Q: How does an antibody grip a site that combines a strand's polar backbone, acidic side chains and an aromatic helix face? That is the problem posed by 3-hydroxyacyl-ACP dehydratase from Corallincola.

The target: MELPTVSDVITSEASVTLQMTIDDALPYFKGHFPNAPILPGVALLNWAEHFAKQYFILNAVFKGVDNLKFQQVVKPCSLLNLSLSYNQEKQSVQFEYTSPEHKHASGRILFTS

The starting antibody Fv: VH: QVQLVQSGAEVKKPGSSVKVSCKASGGTIRGYLISWVRQAPGQGLEWMGWILVIHGVTNYAQKFQGRVIITADESSNTAYMELNSLKSEDTAVYYCAKNDGKKPGKVIRITPGYLDIWGQGTMVTVSS VL: DIVLTQTPLSLPVSLGDQASISCRSSQSLLYRGLGNVLHWYLQKPGQSPKLLIYKASNRASGVPDRFSGSGSGTDFTLKISRVEAEDLGVYFCSQGTLYPPMTFGAGTKLELK

Co-folded model of the target and the binder:
Amino acid sequence: MELPTVSDVITSEASVTLQMTIDDALPYFKGHFPNAPILPGVALLNWAEHFAKQYFILNAVFKGVDNLKFQQVVKPCSLLNLSLSYNQEKQSVQFEYTSPEHKHASGRILFTS
Amino acid sequence: QVQLVQSGAEVKKPGSSVKVSCKASGGTIRGYLISWVRQAPGQGLEWMGWILVIHGVTNYAQKFQGRVIITADESSNTAYMELNSLKSEDTAVYYCAKNDGKKPGKVIRITPGYLDIWGQGTMVTVSS
Amino acid sequence: DIVLTQTPLSLPVSLGDQASISCRSSQSLLYRGLGNVLHWYLQKPGQSPKLLIYKASNRASGVPDRFSGSGSGTDFTLKISRVEAEDLGVYFCSQGTLYPPMTFGAGTKLELK
Repeated sequence: MELPTVSDVITSEASVTLQMTIDDALPYFKGHFPNAPILPGVALLNWAEHFAKQYFILNAVFKGVDNLKFQQVVKPCSLLNLSLSYNQEKQSVQFEYTSPEHKHASGRILFTS
Repeated sequence: QVQLVQSGAEVKKPGSSVKVSCKASGGTIRGYLISWVRQAPGQGLEWMGWILVIHGVTNYAQKFQGRVIITADESSNTAYMELNSLKSEDTAVYYCAKNDGKKPGKVIRITPGYLDIWGQGTMVTVSS
Repeated sequence: DIVLTQTPLSLPVSLGDQASISCRSSQSLLYRGLGNVLHWYLQKPGQSPKLLIYKASNRASGVPDRFSGSGSGTDFTLKISRVEAEDLGVYFCSQGTLYPPMTFGAGTKLELK
């Protein structure tokens, strides 16, 4: 899995926002699609899980995801925010992908407690 | 004013380990991204890894993966770098350094990629 | 890894001279939405490195205006309009964001003739 370029981190104890640049050189755009580069929804979910583990629940095992929504597609862009909010009691992480003009994806990742 | 003060010079034998400390003053280490950078005698700078202290998140250079452990202790306001299985080519000055960060209230903004405050360096000599 | 090539490796000067140091990157450091992620440090004799210029052209706090940075993409320049004795030492360029690994140039030693 290739990770995105992260330009800035805005963080508190229970939340983190990763400000990303989505470069058209990312391998996820190869063949997806000619003349219409679109980031696959599975890449967004995999990144959200990776960072949720890294920032909040390092040794946790992925249990599932609920309320998964894909709205506006993600194309190469200068700013895509991944916001993660940790709920320690439920062992879950809410994620949301936004840009200045759009909401792109959201969901809640569940981990084994 | 933020300062980073490192532990003193060390002489080590090959195969042993070293743990260098980096104590912050004038600010709380919790709000920092701390990098470790080394410089062999007469050589350039080599990035080893960083820790984002508030979460304990680390990232290591591939060359050091499996040999380096970067940690932080918020109660003593100190970051640490431990390098295991020392070789003579690990002889270097080891620096800790931090990224510029802003802490308006409990929210911390860190712009990684450049290091605004550096420790004084710790010479580690590895010789038989 | 991104390779940074500095030229010259040694730059003999007289006090009052203009000095110019080049840093060339193996790939573009111009990131969409971030600008040029290239930084300059000075290491004076017997001291640790000190930040001079960040993001190609921004002077760090307390850095005199005789220091300037320029360039974009793969080619970057640090200039000193009139060299003073306190400017002697080794200049390093560097690159990196949060997740691409940071790398440094080999250094340029600014020294008296």

A: It has to satisfy polar groups while covering hydrophobic ones. All structures and binding effects here are computed, so experiments might disagree. Numbering is sequential along each chain; antibody residues are marked VH or VL, and unmarked residues are the target's.

Q: With the start as the current lead, what does VH p.Ile108Thr + VL p.Gly33Leu do?

A: VH Ile108, in CDR-H3, pairs backbone to backbone with Thr11; VL Gly33, in CDR-L1, grazes Ser78. The trial is predicted to weaken binding. The pairing survives and VL Leu33 reaches Leu79, but VL Arg32 loses Thr21, Pro76 and Cys77. Added bulk may displace CDR-L1, though neither swap is isolated.

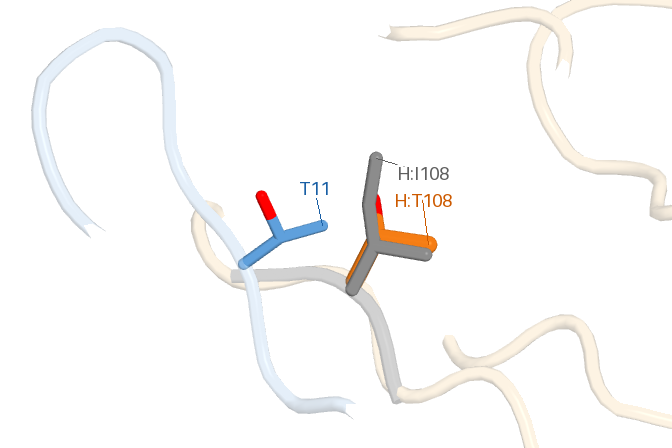
VH p.Ile108Thr beside Thr11, with the old side chain gray, the new one orange and the target blue. In every panel, a dashed line is a polar contact in that particular model; the text counts only contacts that most of the models share.

Q: And VH p.Ile54Val + VH p.Ile108Ser?

A: VH Ile54, in CDR-H2, rests on Thr11 and Ser12, beside the VH Ile108 pairing. These swaps are predicted to be harmful. The pairing persists, but VH Val54 touches only Thr11, VH His55 loses hydrogen bonds to Thr11 and Ser12, and VH Arg30 loses its Glu13 salt bridge. Smaller side chains may support this polar network less well.

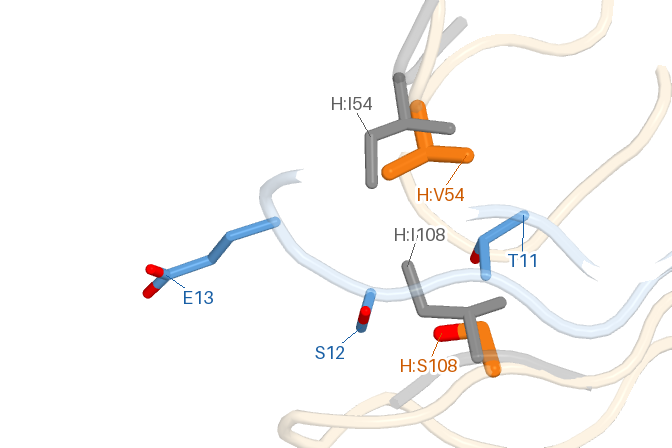
VH p.Ile54Val + VH p.Ile108Ser near Thr11, Ser12 and Glu13.

Q: What about VH p.Leu52Phe?

A: VH Leu52, in CDR-H2, lies against Tyr55 on the helix. Phenylalanine is predicted to weaken binding. It adds Val9 and Thr11 contacts, yet VH Ile54 and VH His55 lose their hold on Ser12, suggesting that the ring crowds its neighbors.

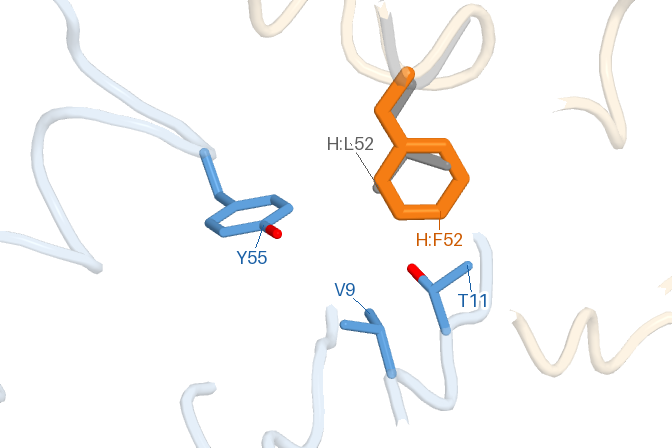
VH p.Leu52Phe among Val9, Thr11 and Tyr55.

Q: How does VL p.Gly33Pro + VL p.Tyr99Ile fare?

A: VL Gly33 skims Ser78. VL Tyr99, in CDR-L3, contacts Val6, Phe51 and Gln54, and hydrogen-bonds to Gln54 and Tyr55. The pair is predicted to be very harmful. No reliable bound arrangement emerges. Losing the ring and hydroxyl is a plausible cause, although proline could also distort CDR-L1.

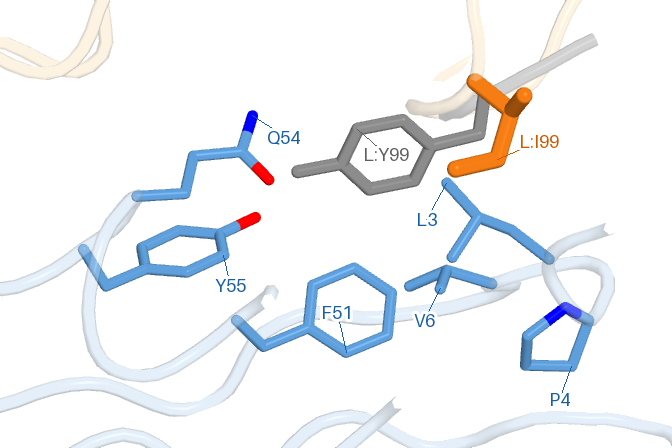
VL p.Tyr99Ile with Val6, Phe51, Gln54 and Tyr55.

Q: And VL p.Thr97Ser + VL p.Tyr99Gly?

A: VL Thr97 touches Thr5, while VL Tyr99 spans Val6 and the helix. This is predicted to weaken binding greatly. The antibody's placement is again uncertain, perhaps because glycine leaves the ring's space empty.

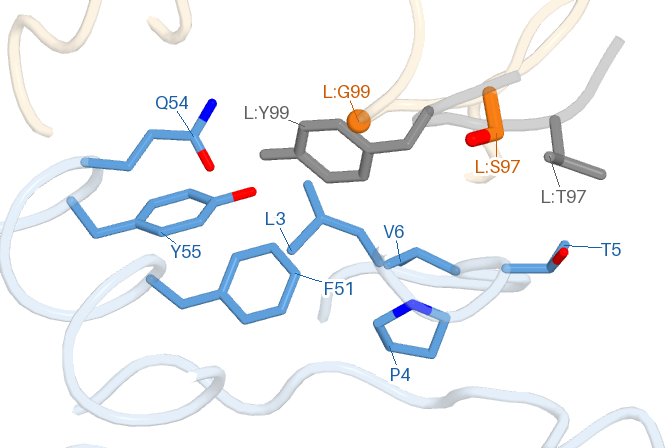
VL p.Thr97Ser + VL p.Tyr99Gly with Thr5, Val6, Phe51 and Tyr55.

Q: What comes of VH p.Leu52Tyr + VL p.Arg32Lys + VL p.Leu34Ala?

A: VH Leu52 meets Tyr55. In CDR-L1, VL Leu34 covers Ser7, and VL Arg32 lies along Pro76, Cys77 and Ser78, its backbone hydrogen-bonded to Thr21. The combination is predicted to be severely harmful. Without a dependable modelled complex, contacts cannot say which swap matters.

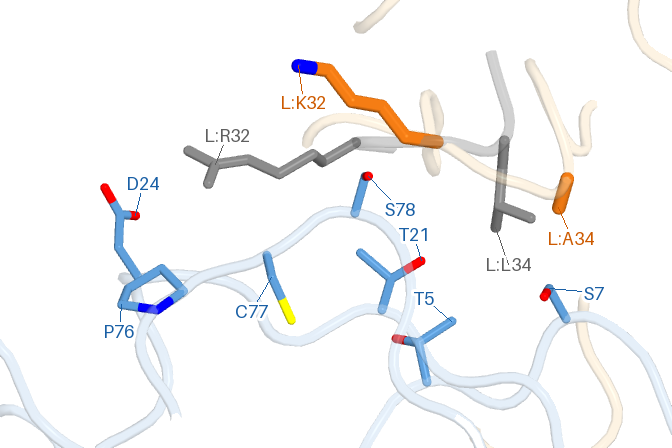
VL p.Arg32Lys + VL p.Leu34Ala with Ser7, Thr21 and Pro76 to Ser78.

Q: What does VL p.Leu34Val do?

A: VL Leu34 sits against Ser7. Valine is predicted to strengthen binding, and this becomes the current lead. It keeps Ser7, while VH Ile110 gains packing with Val9, VH Pro112 with Asp8 and VL Thr97 with Ser7. Some VH Ile54 and VH Arg109 contacts go. The shorter side chain may let the loops settle better along the strand.

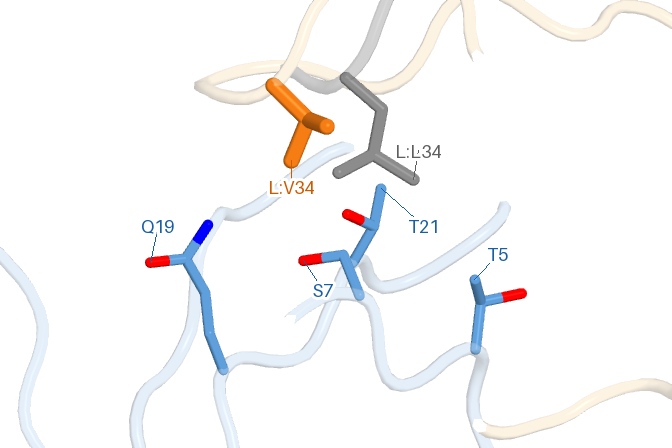
VL p.Leu34Val near Thr5, Ser7, Gln19 and Thr21.

Q: How about VH p.Thr28Ser + VH p.Val57Pro?

A: VH Thr28, in CDR-H1, has no lasting target contact; VH Val57, in CDR-H2, leans on Gln54 and Tyr55. The trial is predicted to be harmful. Proline keeps those partners, but the recently gained VH Ile110 and VL Thr97 packing disappears as VH Arg109 recovers its contacts. The antibody may sit differently.

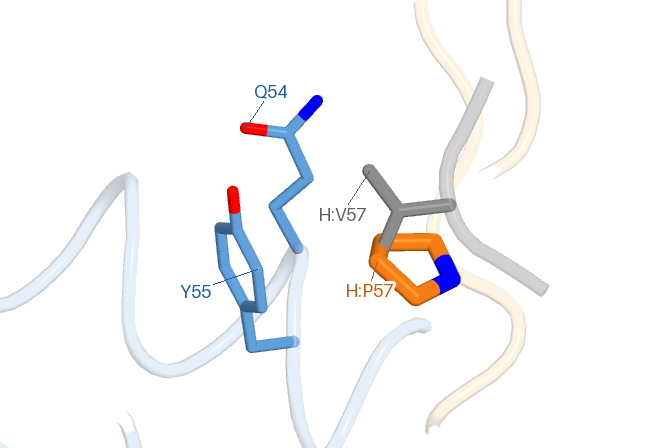
VH p.Val57Pro beside Gln54 and Tyr55.

Q: And VH p.Gly31Glu + VL p.Arg32Ser?

A: VH Gly31, in CDR-H1, lacks a regular partner, and VL Arg32 now only brushes Thr21, Cys77 and Leu79. Together the swaps are predicted to be helpful, and both join the current lead. VL Ser32 settles against Ser78, while VH Glu31 finds no stable contact. Less positive charge might help, but the contacts explain little.

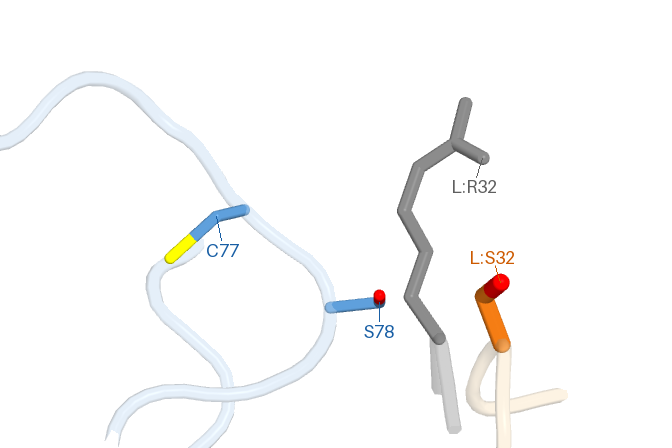
VL p.Arg32Ser beside Cys77 and Ser78.

Q: What happens with VH p.Val57Pro + VH p.Lys106Asp?

A: VH Val57 contacts Gln54 and Tyr55; VH Lys106, in CDR-H3, just reaches Thr11 and Ser12. The pair is predicted to be harmless but no better, so it is not kept. Both replacements retain those contacts, which may explain the tolerance.

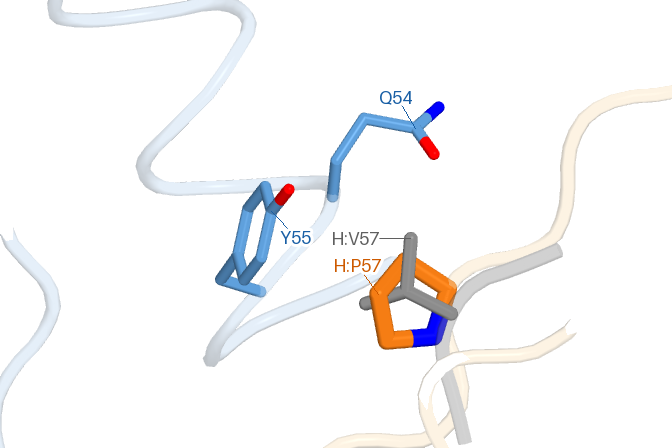
VH p.Val57Pro against Gln54 and Tyr55.

Q: And VH p.Asp100Pro + VH p.Lys106Asp?

A: VH Asp100, also in CDR-H3, makes no persistent contact, and VH Lys106 skims Thr11 and Ser12. This trial is predicted to strengthen binding and becomes the current lead. Neither new residue grips the target, but VH Leu52 gains packing with Tyr55, VH Ile108 with Thr11 and VL Tyr99 with Leu3. Losses include VH Thr111's hydrogen bond to Asp8. Proline may favor a suitable loop shape, though it is never tried alone.

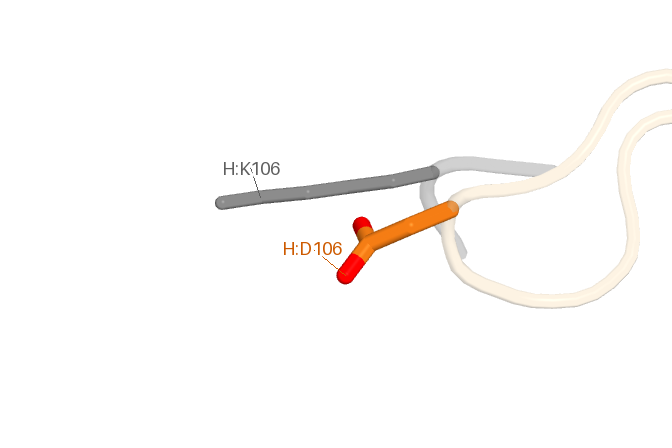
VH p.Lys106Asp, with no target residue near enough to draw.

Q: What about VL p.Ser32Arg + VL p.Val34Leu?

A: VL Ser32 touches Ser78, and VL Val34 touches Ser7. Restoring the starting residues is predicted to leave binding about unchanged, and the current lead stays. VL Leu34 keeps Ser7; VL Arg32 adds an Asp24 salt bridge and contacts with Thr21, Pro76 and Cys77. The earlier gains may therefore depend on the surrounding sequence.

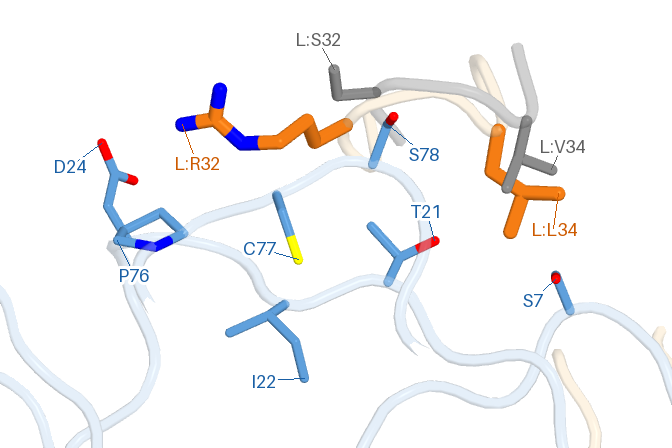
VL p.Ser32Arg + VL p.Val34Leu near Ser7, Thr21, Asp24 and Ser78.

Q: How does VH p.Val57Pro + VL p.Thr97Ile fare?

A: VH Val57 rests on Gln54 and Tyr55, and VL Thr97 on Thr5. The swaps are predicted to weaken binding sharply. Unchanged contacts offer no explanation. Since this proline is tolerated in another pairing, suspicion falls on the bulkier, nonpolar isoleucine.

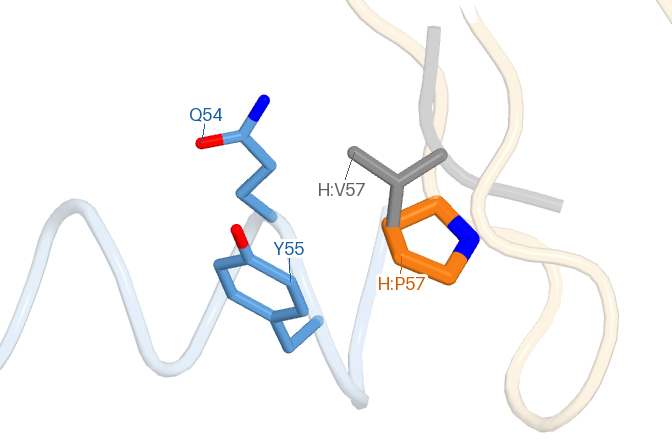
VH p.Val57Pro next to Gln54 and Tyr55.

Q: And VH p.Val57Pro + VH p.Asn99Ser + VL p.Pro100Thr?

A: VH Val57 has those same helix partners, VH Asn99 in CDR-H3 has no consistent contact, and VL Pro100 in CDR-L3 grazes Thr5. The set is predicted to be helpful, and all three enter the current lead. VH Pro57 keeps its partners; the other two make no firm contact. VH Thr111 regains Asp8 and VL Ser32's backbone bonds to Thr21, while VL Tyr99 loses a backbone bond to Val6. The benefit may come indirectly through loop shape.

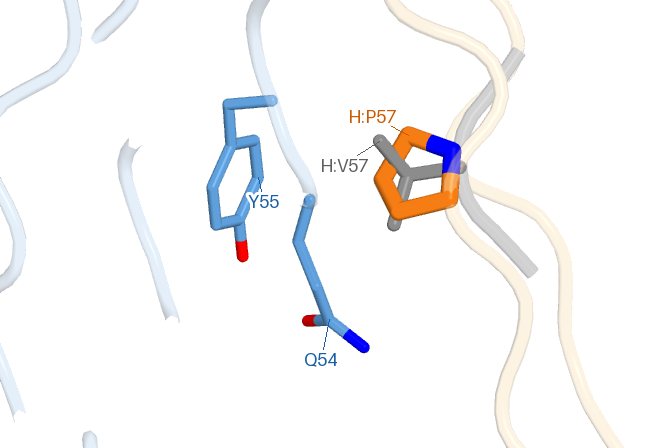
VH p.Val57Pro with Gln54 and Tyr55.

Q: What does VH p.Pro57Val + VL p.Gly33Asn do?

A: VH Pro57 lies on Gln54 and Tyr55, and VL Gly33 brushes Ser78. The trial is predicted to be neutral and is not carried forward. Valine holds the same partners. VL Asn33 meets Ser78 and Leu79, perhaps offsetting the loss of VL Ser32's bond to Thr21.

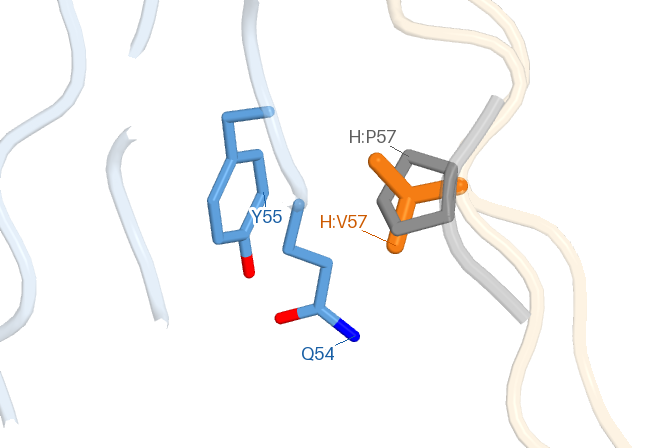
VH p.Pro57Val beside Gln54 and Tyr55.

Q: How about VH p.Leu52Val?

A: VH Leu52 presses against Tyr55. Shortening it is predicted to be harmless, without displacing the current lead. Valine scarcely reaches Tyr55, while VL Tyr99 picks up Gln54, so close packing at VH 52 seems dispensable.

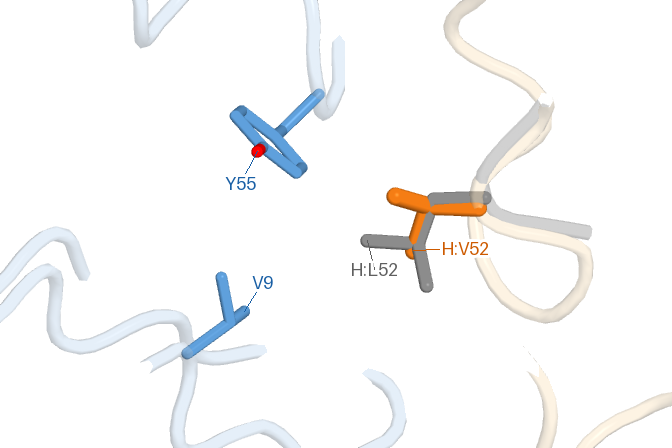
VH p.Leu52Val near Val9 and Tyr55.

Q: And VL p.Tyr99Glu?

A: VL Tyr99 now nestles among Leu3, Val6 and Phe51 and hydrogen-bonds to Tyr55. Glutamate is predicted to weaken binding greatly. It keeps Leu3 and Phe51 but loses Val6 and Tyr55, and packing elsewhere on Thr5, Asp8 and Ser78 goes too. A carboxylate probably pays heavily for shedding water in this hydrophobic patch.

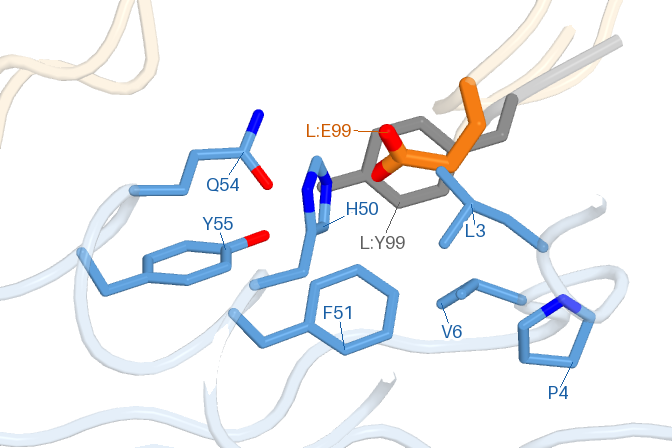
VL p.Tyr99Glu among Leu3, Val6, Phe51 and Tyr55.

Q: Which design comes out best?

A: It carries VH p.Gly31Glu + VH p.Val57Pro + VH p.Asn99Ser + VH p.Asp100Pro + VH p.Lys106Asp + VL p.Arg32Ser + VL p.Leu34Val + VL p.Pro100Thr. Together these are predicted to strengthen binding greatly over the start, with a confidently modelled interface.

Its sequence: VH: QVQLVQSGAEVKKPGSSVKVSCKASGGTIREYLISWVRQAPGQGLEWMGWILVIHGPTNYAQKFQGRVIITADESSNTAYMELNSLKSEDTAVYYCAKSPGKKPGDVIRITPGYLDIWGQGTMVTVSS VL: DIVLTQTPLSLPVSLGDQASISCRSSQSLLYSGVGNVLHWYLQKPGQSPKLLIYKASNRASGVPDRFSGSGSGTDFTLKISRVEAEDLGVYFCSQGTLYTPMTFGAGTKLELK

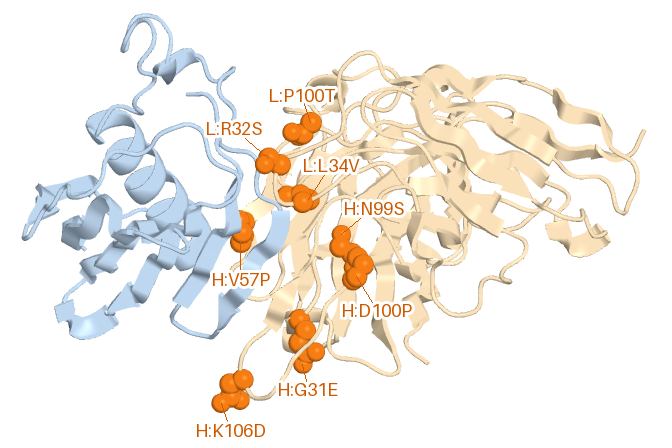
The final complex, with the target pale blue, the antibody pale orange and side chains that differ from the start as orange spheres.

Q: What does this target want from a binder?

A: The predictions favor a CDR-H3 that follows the strand, with VH Ile108 and VH Ile110 pairing their backbones with Thr11 and Val9, and basic VH Arg109 and polar VH Thr111 engaging Asp8. VH His55 links strand and helix, and VH Arg30 balances Glu13. They favor aromatic, hydrogen-bonding tyrosine at VL 99, a modest aliphatic residue at VH 52, valine or proline at VH 57, and valine or leucine at VL 34. They argue against replacing VL Tyr99 or placing an aromatic ring at VH 52 and, less certainly, against a small polar residue at VH 108 or isoleucine at VL 97. Further predicted gains seem to come from how the loops present existing contacts, more than from adding larger side chains.